# Reading a nanobody interface, one variant at a time

The starting design is a 120-residue nanobody (VHH) that lies across helices and neighbouring loops of its target, a fungal-type protein kinase domain-containing protein from Agaricomycetes.

Target sequence, possibly a single domain of the protein: MAAKGDGHSMLIGVALHKGMDVSAVGYHWALVMHPQTYDAPLVRTYELVNRDDNGRPTAWKTRFSQKPLYGSTRLVGVVHVGRVSASENDLDEFFSGFGPEREDYPTGGRGWTSIGWVLRCIRYLEMSDLLPLQLTDDEIFVKVLQLGILMEEMPSRGQGAAVPRTNL

Starting design: QLQLQESGPGLVKPSETLSLTCTVSGGPVSSSGYYNSWIRQPPGKGLEWIGHIDHSGSTAYNPSLKNRVTISVDTSKNQFSLKLSSVTAADTAVYYCARLDSEVFDIDSRGQGTLVTVSS

The two are predicted to dock like this:
Amino acid sequence: MAAKGDGHSMLIGVALHKGMDVSAVGYHWALVMHPQTYDAPLVRTYELVNRDDNGRPTAWKTRFSQKPLYGSTRLVGVVHVGRVSASENDLDEFFSGFGPEREDYPTGGRGWTSIGWVLRCIRYLEMSDLLPLQLTDDEIFVKVLQLGILMEEMPSRGQGAAVPRTNL
Amino acid sequence: QLQLQESGPGLVKPSETLSLTCTVSGGPVSSSGYYNSWIRQPPGKGLEWIGHIDHSGSTAYNPSLKNRVTISVDTSKNQFSLKLSSVTAADTAVYYCARLDSEVFDIDSRGQGTLVTVSS
Repeated sequence: MAAKGDGHSMLIGVALHKGMDVSAVGYHWALVMHPQTYDAPLVRTYELVNRDDNGRPTAWKTRFSQKPLYGSTRLVGVVHVGRVSASENDLDEFFSGFGPEREDYPTGGRGWTSIGWVLRCIRYLEMSDLLPLQLTDDEIFVKVLQLGILMEEMPSRGQGAAVPRTNL
Repeated sequence: QLQLQESGPGLVKPSETLSLTCTVSGGPVSSSGYYNSWIRQPPGKGLEWIGHIDHSGSTAYNPSLKNRVTISVDTSKNQFSLKLSSVTAADTAVYYCARLDSEVFDIDSRGQGTLVTVSS
């Protein structure tokens, strides 16, 4: 896809999907990126999932894809996080390097979840000075959750024409 | 293992206050690194976050409900509670109390749920 911004920058957002067993707090989180718009036919998506292609439960595993976000009946919308000055390939390598295990944090044997995994990605962008948010993980969690709820109430949510969007 | 159990009336009249209590056993109700949460599932719909309270007493609420929601903790009874004021038929749902692990942002423990019907 053609990149237009300043040549080496990407929109970074959190796509929220709703389903009965996606998340205990109502949403599945996926990190999404594209140089120009979340309405594009090929938006890069990075997520941790616990279902296979047949909907059967699995252990948490990574799933990386390029796909349209629009048209999904479960999509709530995208919380735009910011623009990162890095190439698409560099960010793809960066996010693809994060596995489902918490090797980079002390754990009691627990892995990541869809929410925690996305927050880890955002945290490491911030630690790399690529995304200056000045928000804690808890603050991002609450803000994204609240914005998702508000997006569900927007009339455009039911139109299906474009990806609903709000800003972190 | 922590266990959570919801209690409260199963039927509430419109305009009244829905009041539920979650009794925690097997551990303290307030612990660092956890949120004490209320979630609900309206008939035929997915789970909806109502709000939570952390170990310091800080709360966060569903913005569509926030003027109507109060979540509180009673450590002497090892309980936390939900009050939802001015209910309507739209508030009919199965209500769950849950403990959310704030390190991985997922449910650590959840009650079995209690149906609350708002009906005249």

All structures and binding changes here are computed, not measured. Residues are numbered sequentially along each chain, without an antibody numbering scheme.

The binder's framework residues Trp49, Asn62 and Pro63 cover a helical patch formed by target Leu145, Gln146, Ile149 and Leu150. Its CDR3 sets Phe105 against target Ile115, Leu119, Asp137 and Phe141, and reaches the target loops carrying Ala24, Val25, Arg110 and Thr113.

Each step alters the reference, meaning the best design so far, and is compared with it.

## 1. H52L+D101Y

Does the H52L+D101Y variant bind the target more tightly than the starting design?

Prediction: No, far less tightly, so the start remains the reference.

Binder His52, in CDR2, only grazes target Phe141 and Val142, while Asp101 in CDR3 forms a salt bridge with target Arg110. Tyrosine cannot supply that negative charge. This is a plausible cause, but the variant cannot be placed reliably and neither substitution is tested alone.

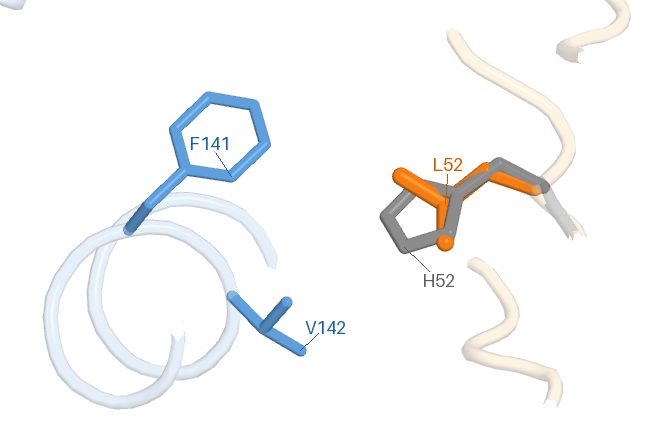
H52L, overlaid on the earlier pose near target Phe141 and Val142, with the old side chain gray, the new one orange and target residues blue. Only one of the repeated predictions is pictured each time, with dashes for its possible hydrogen bonds; the text follows the consensus of the predictions, so the two can differ.

## 2. Y61T

How does Y61T perform against the reference?

Prediction: It probably underperforms, and Tyr61 stays.

This CDR2 residue hydrogen-bonds to target Gln146 through its backbone. Threonine could in principle do the same, so that contact does not explain the loss. A short, branched side chain may support the local conformation less well, though the variant's position is too uncertain to tell.

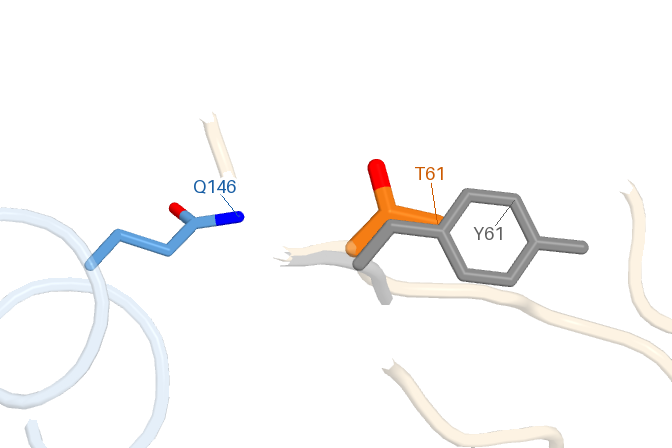
Y61T beside target Gln146.

## 3. V104E+F105Y

Does V104E+F105Y give the target a stronger partner?

Prediction: No, a much weaker one, and the pair is set aside.

Binder Val104 rests against target Arg102 and Arg110 and makes a backbone hydrogen bond to Thr113. Next to it, binder Phe105 occupies a largely hydrophobic site. Glutamate might seem suited to two arginines, yet no dependable binding arrangement emerges. This step alone cannot show which substitution is responsible.

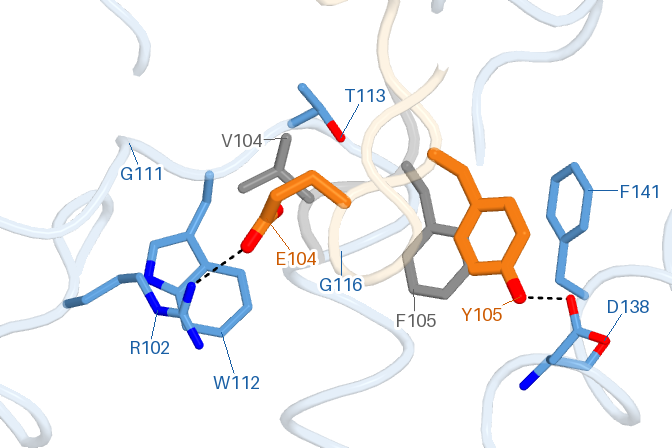
V104E+F105Y among target Arg102, Thr113, Asp138 and Phe141.

## 4. D106Y

Does D106Y reduce the binder's hold on the target?

Prediction: Yes, the modelled hold is greatly reduced, so Asp106 stays.

In the reference, this CDR3 aspartate lies against target Thr113. With tyrosine there is no clear placement for the binder. A large ring may not fit beside this target loop, or the negative charge may matter near target Arg110.

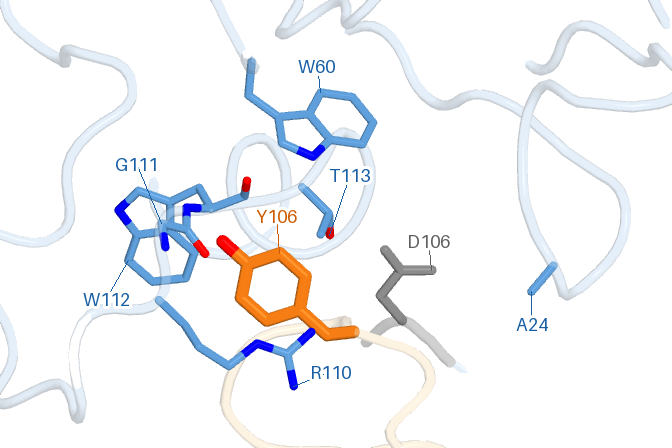
D106Y, overlaid on the earlier pose near target Arg110, Trp112 and Thr113.

## 5. I107Y

What is the net effect of I107Y on binding?

Prediction: A large net gain, and this variant becomes the reference.

Binder Ile107, in CDR3, contacts target Ala24, whereas tyrosine reaches both Ala24 and Val25. Its broad ring probably covers these small hydrophobic loop residues more fully. Because nothing else changes, the predicted gain belongs to this substitution.

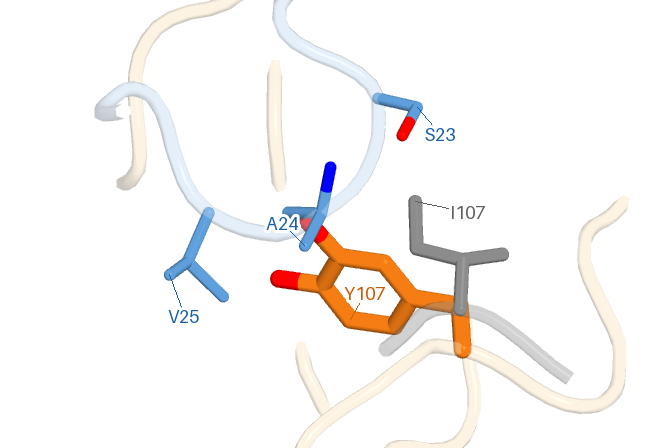
I107Y beside target Ser23, Ala24 and Val25.

## 6. P28S+F105Y

What affinity change is expected for P28S+F105Y?

Prediction: An increase, and both substitutions join I107Y in the reference.

Binder Tyr105 keeps phenylalanine's contacts with target Ile115, Leu119 and Phe141 and adds a hydrogen bond to Asp138. Its contact with target Asp137 drops away, as does that between binder Val104 and target Arg102. Position 28, in CDR1, makes no lasting contact in either form.

A ring tipped with a hydroxyl suits a hydrophobic site with an acidic edge, so F105Y is the likelier contributor, although it is not isolated. The result also casts suspicion on V104E in step 3.

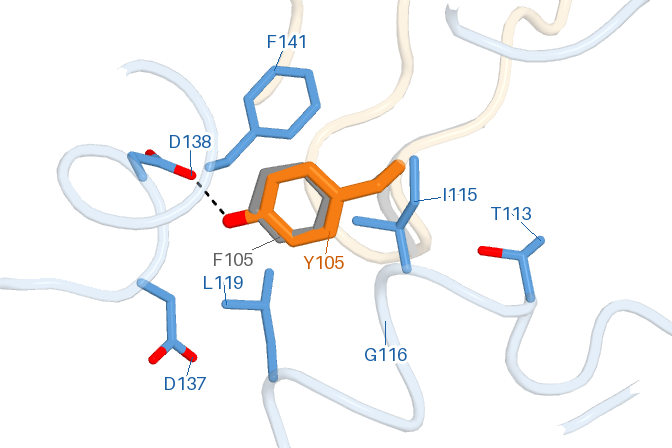
F105Y among target Ile115, Leu119, Asp138 and Phe141.

## 7. Y107R

Does the Y107R variant bind more tightly than the reference?

Prediction: No, far less tightly, and Tyr107 is retained.

The binder's ring over target Ala24 and Val25 gives way to a flexible, charged chain, and the modelled complex becomes uncertain. Arginine probably suits this nonpolar patch poorly and may also be repelled by target Arg110.

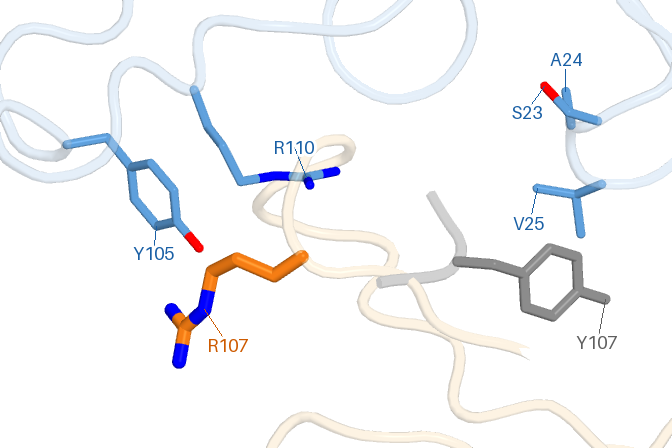
Y107R, overlaid on the earlier pose near target Ala24, Val25 and Arg110.

## 8. Y61F+D108F

How does Y61F+D108F compare with the reference?

Prediction: It probably falls far short, so neither substitution is kept.

Binder Tyr61 bonds to target Gln146 through backbone atoms that phenylalanine shares, and binder Asp108 only brushes target Arg110. These contacts do little to explain why the variant lacks a reliable placement. Exchanging a CDR3 charge for a bulky ring could disturb the loop, but the missing hydroxyl at position 61 may matter too.

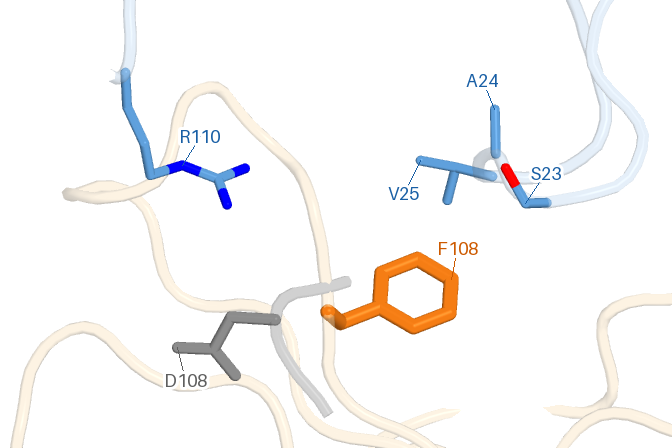
D108F, overlaid on the earlier pose near target Ala24, Val25 and Arg110.

## 9. A60L+Y107F

Would A60L+Y107F make a stronger partner for the target?

Prediction: No, a far weaker one, and the reference stands.

In CDR2, Ala60 touches target Val142, while the larger leucine meets Leu145, Gln146 and Ile149 instead. Binder Phe107 still covers target Ala24 and Val25 and adds Ser23.

Binder Tyr35 and Trp49 gain some contacts, but Trp49 and Tyr61 lose theirs with target Gln146, and binder Asn62 leaves target Ile149. Leucine may be pushing its neighbours off the helix, though a cost from Y107F cannot be excluded.

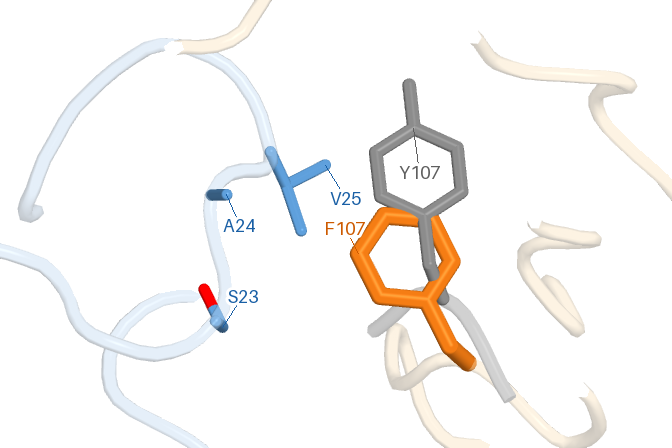
Y107F beside target Ser23, Ala24 and Val25.

## 10. H52W+Y107M

Does H52W+Y107M loosen the binder's hold?

Prediction: Yes, considerably, and the pair is dropped.

Binder Trp52 presses against target Asp138 and Phe141, where histidine made little contact. Binder Met107 keeps target Ala24 and gains a backbone hydrogen bond to Arg110, but gives up Val25. Binder Trp49 also loses target Gln146. The new contacts apparently fail to compensate, and either substitution could be at fault.

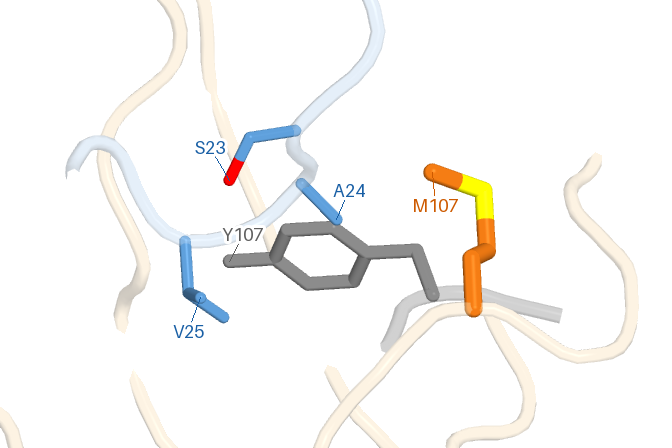
Y107M beside target Ser23, Ala24 and Val25.

## 11. L100M+S102L

What is the net effect on binding of L100M+S102L?

Prediction: A net gain, and both substitutions enter the reference.

Little changes at these CDR3 positions: methionine meets target Phe141 as leucine did, and binder residue 102 still only skims target Asp138. Elsewhere, framework Ile39 and Leu47 now reach target Val25. Binder Tyr35 exchanges its hydrogen bond and packing with target Asp138 for contact with Val142, which binder Ala60 releases.

A small shift that buries target Val25 better might explain the gain, but neither substitution can be credited alone.

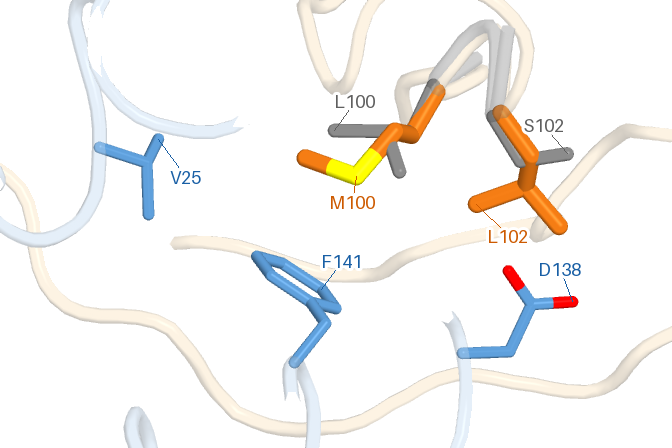
L100M+S102L with target Val25, Asp138 and Phe141.

## 12. Y35M+Y105V

Does the Y35M+Y105V variant bind more tightly than the reference?

Prediction: No, much less tightly, so both tyrosines stay.

Tyr35, in CDR1, lies against target Phe141 and Val142. Binder Tyr105 now contacts target Ile115, Leu119, Asp137 and Phe141 and hydrogen-bonds to both the side chain and backbone of Asp138. Valine has neither the reach nor the hydroxyl for this role. Removing both rings probably hollows out the interface, although there is no trustworthy pose to inspect.

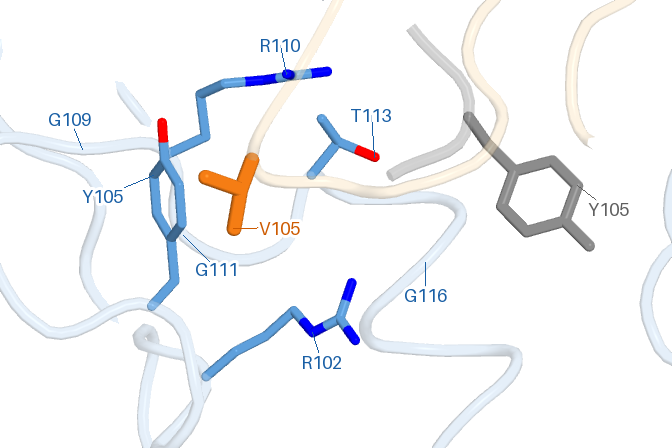
Y105V, overlaid on the earlier pose near target Arg102, Arg110 and Thr113.

## 13. Y105I+Y107L

How does Y105I+Y107L fare against the reference?

Prediction: It probably does far worse and is not carried forward.

Binder Tyr105 bonds to target Asp138, and binder Tyr107 rests on target Val25. Both replacements are hydrophobic, but they lack flat rings and hydroxyls, and the variant has no well-defined position. Hydrophobicity alone seems insufficient at one or both sites.

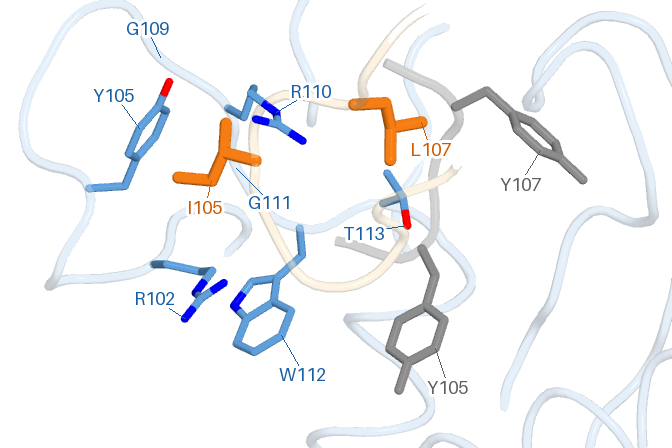
Y105I+Y107L, overlaid on the earlier pose near target Arg102, Arg110 and Trp112.

## 14. D101Y+Y105L

Does D101Y+Y105L offer the target a stronger partner?

Prediction: No, a much weaker one, leaving the reference unchanged.

The binder loses both the carboxylate that pairs with target Arg110 and the tyrosine that bonds to target Asp138. No convincing complex results. D101Y also featured in the large predicted loss of step 1, which suggests that the salt bridge matters without proving it.

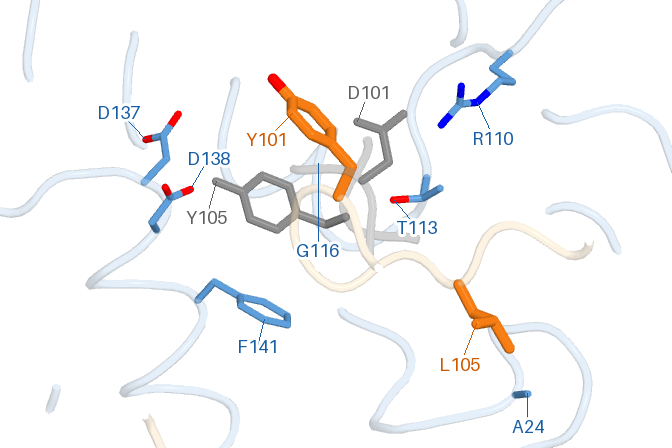
D101Y+Y105L, overlaid on the earlier pose near target Arg110, Asp138 and Phe141.

## 15. Y61R+M100V

Does Y61R+M100V weaken the hold on the target?

Prediction: Yes, sharply, so neither substitution is adopted.

Binder Arg61 preserves the backbone bond to target Gln146, but binder Val100 scarcely reaches target Phe141. Framework Ile39 and Leu47 lose target Val25, while binder Tyr107 gains a backbone bond to target Arg110. Valine may be too short for a contact that leucine and methionine both make, though the new charge at position 61 could contribute.

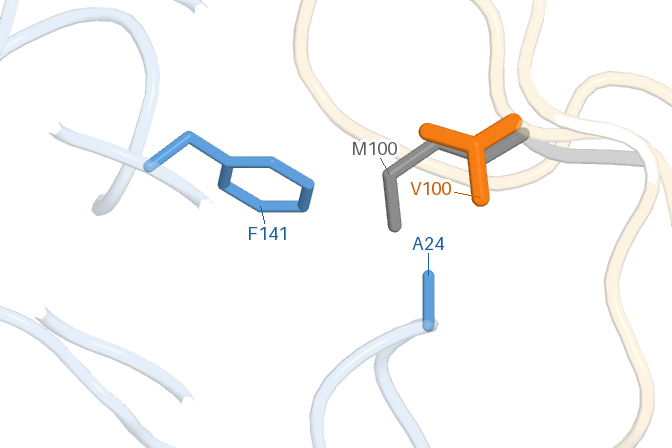
M100V with target Ala24 and Phe141.

## 16. D101Y+Y105K

What net effect does D101Y+Y105K have on binding?

Prediction: A large net loss, and the reference is kept.

Lysine at binder position 105 might pair with target Asp137 or Asp138, but it would also bring a charge beside Ile115, Leu119 and Phe141, where the ring sat. The acidic partner of target Arg110 is again removed. As in step 14, the placement is uncertain and the two effects cannot be separated.

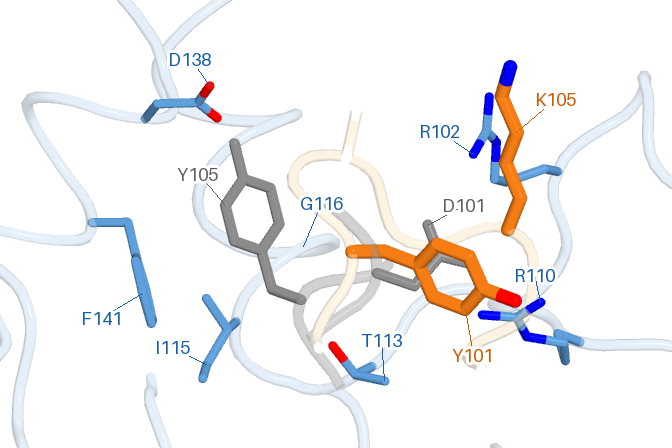
D101Y+Y105K, overlaid on the earlier pose near target Arg110, Ile115, Asp138 and Phe141.

## 17. V104I+D106K

What is the expected affinity change for V104I+D106K?

Prediction: A large decrease, so the pair is left out.

Binder Val104 touches target Arg110 and bonds through its backbone to target Thr113, which binder Asp106 also contacts. Isoleucine adds just one carbon, whereas lysine reverses a charge near the target's arginines. Given step 4, D106K is the stronger suspect, but the variant yields no reliable contacts to check.

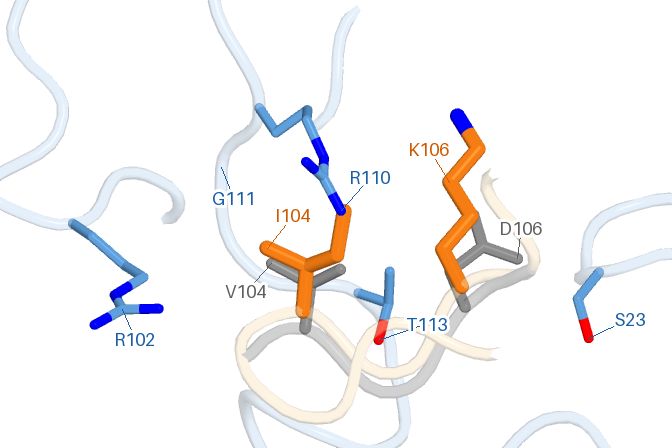
V104I+D106K, overlaid on the earlier pose near target Arg102, Arg110 and Thr113.

## 18. Y61H+E103D

Does the Y61H+E103D variant bind more tightly than the reference?

Prediction: No, about as tightly, and the reference stays.

Binder His61 maintains the backbone bond to target Gln146, and Asp103 in CDR3 maintains glutamate's salt bridge with target Arg102. One substitution conserves an aromatic ring and the other a negative charge, which may be why the pair is tolerated.

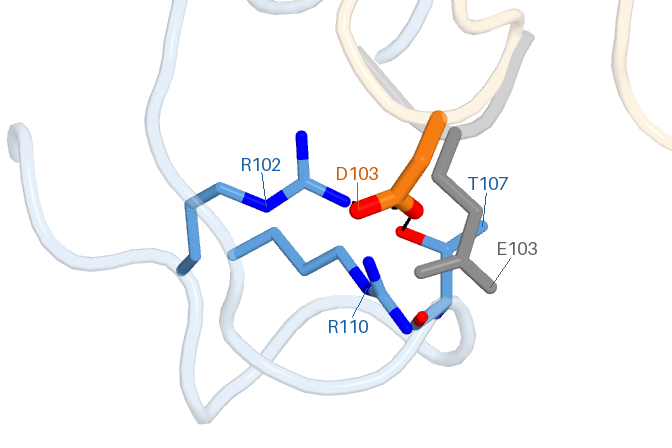
E103D near target Arg102, Thr107 and Arg110.

## What this target wants from a binder

The best design in the series carries P28S+L100M+S102L+F105Y+I107Y. It is predicted to bind far better than the start, and its interface is modelled with confidence.

Its sequence: QLQLQESGPGLVKPSETLSLTCTVSGGSVSSSGYYNSWIRQPPGKGLEWIGHIDHSGSTAYNPSLKNRVTISVDTSKNQFSLKLSSVTAADTAVYYCARMDLEVYDYDSRGQGTLVTVSS

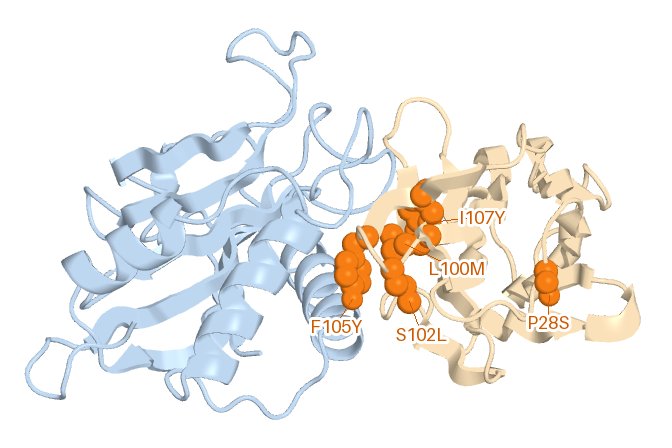
The whole final complex, with the target pale blue, the binder pale orange and side chains that differ from the start as orange spheres.

The predictions favor two tyrosines in CDR3. Tyr107, over target Val25, has the clearest support, from single substitutions. Tyr105 combines packing against target Ile115, Leu119 and Phe141 with hydrogen bonds to Asp138. Binder Tyr35 and a long hydrophobic side chain at position 100 also cover target Phe141.

Along the target's basic loop, the predictions favor an acidic CDR3. Binder Asp101 pairs with target Arg110, and either acid at position 103 pairs with target Arg102, while binder Val104 and Asp106 meet target Thr113.

The framework carries much of the remainder. Its Ile39 and Leu47 contact target Val25, and its Trp49, Asn62 and Pro63 cover the target helix from Leu145 to Leu150. Hydrogen bonds link binder Ser64 to target Glu153 and the backbone of binder Tyr61 to target Gln146.

The predictions argue directly against binder threonine at 61, tyrosine at 106 and arginine at 107. With less certainty, because the substitutions came in pairs, they discourage removing the ring at 105 or the charge at 101, shortening residue 100, and enlarging residue 52 or 60.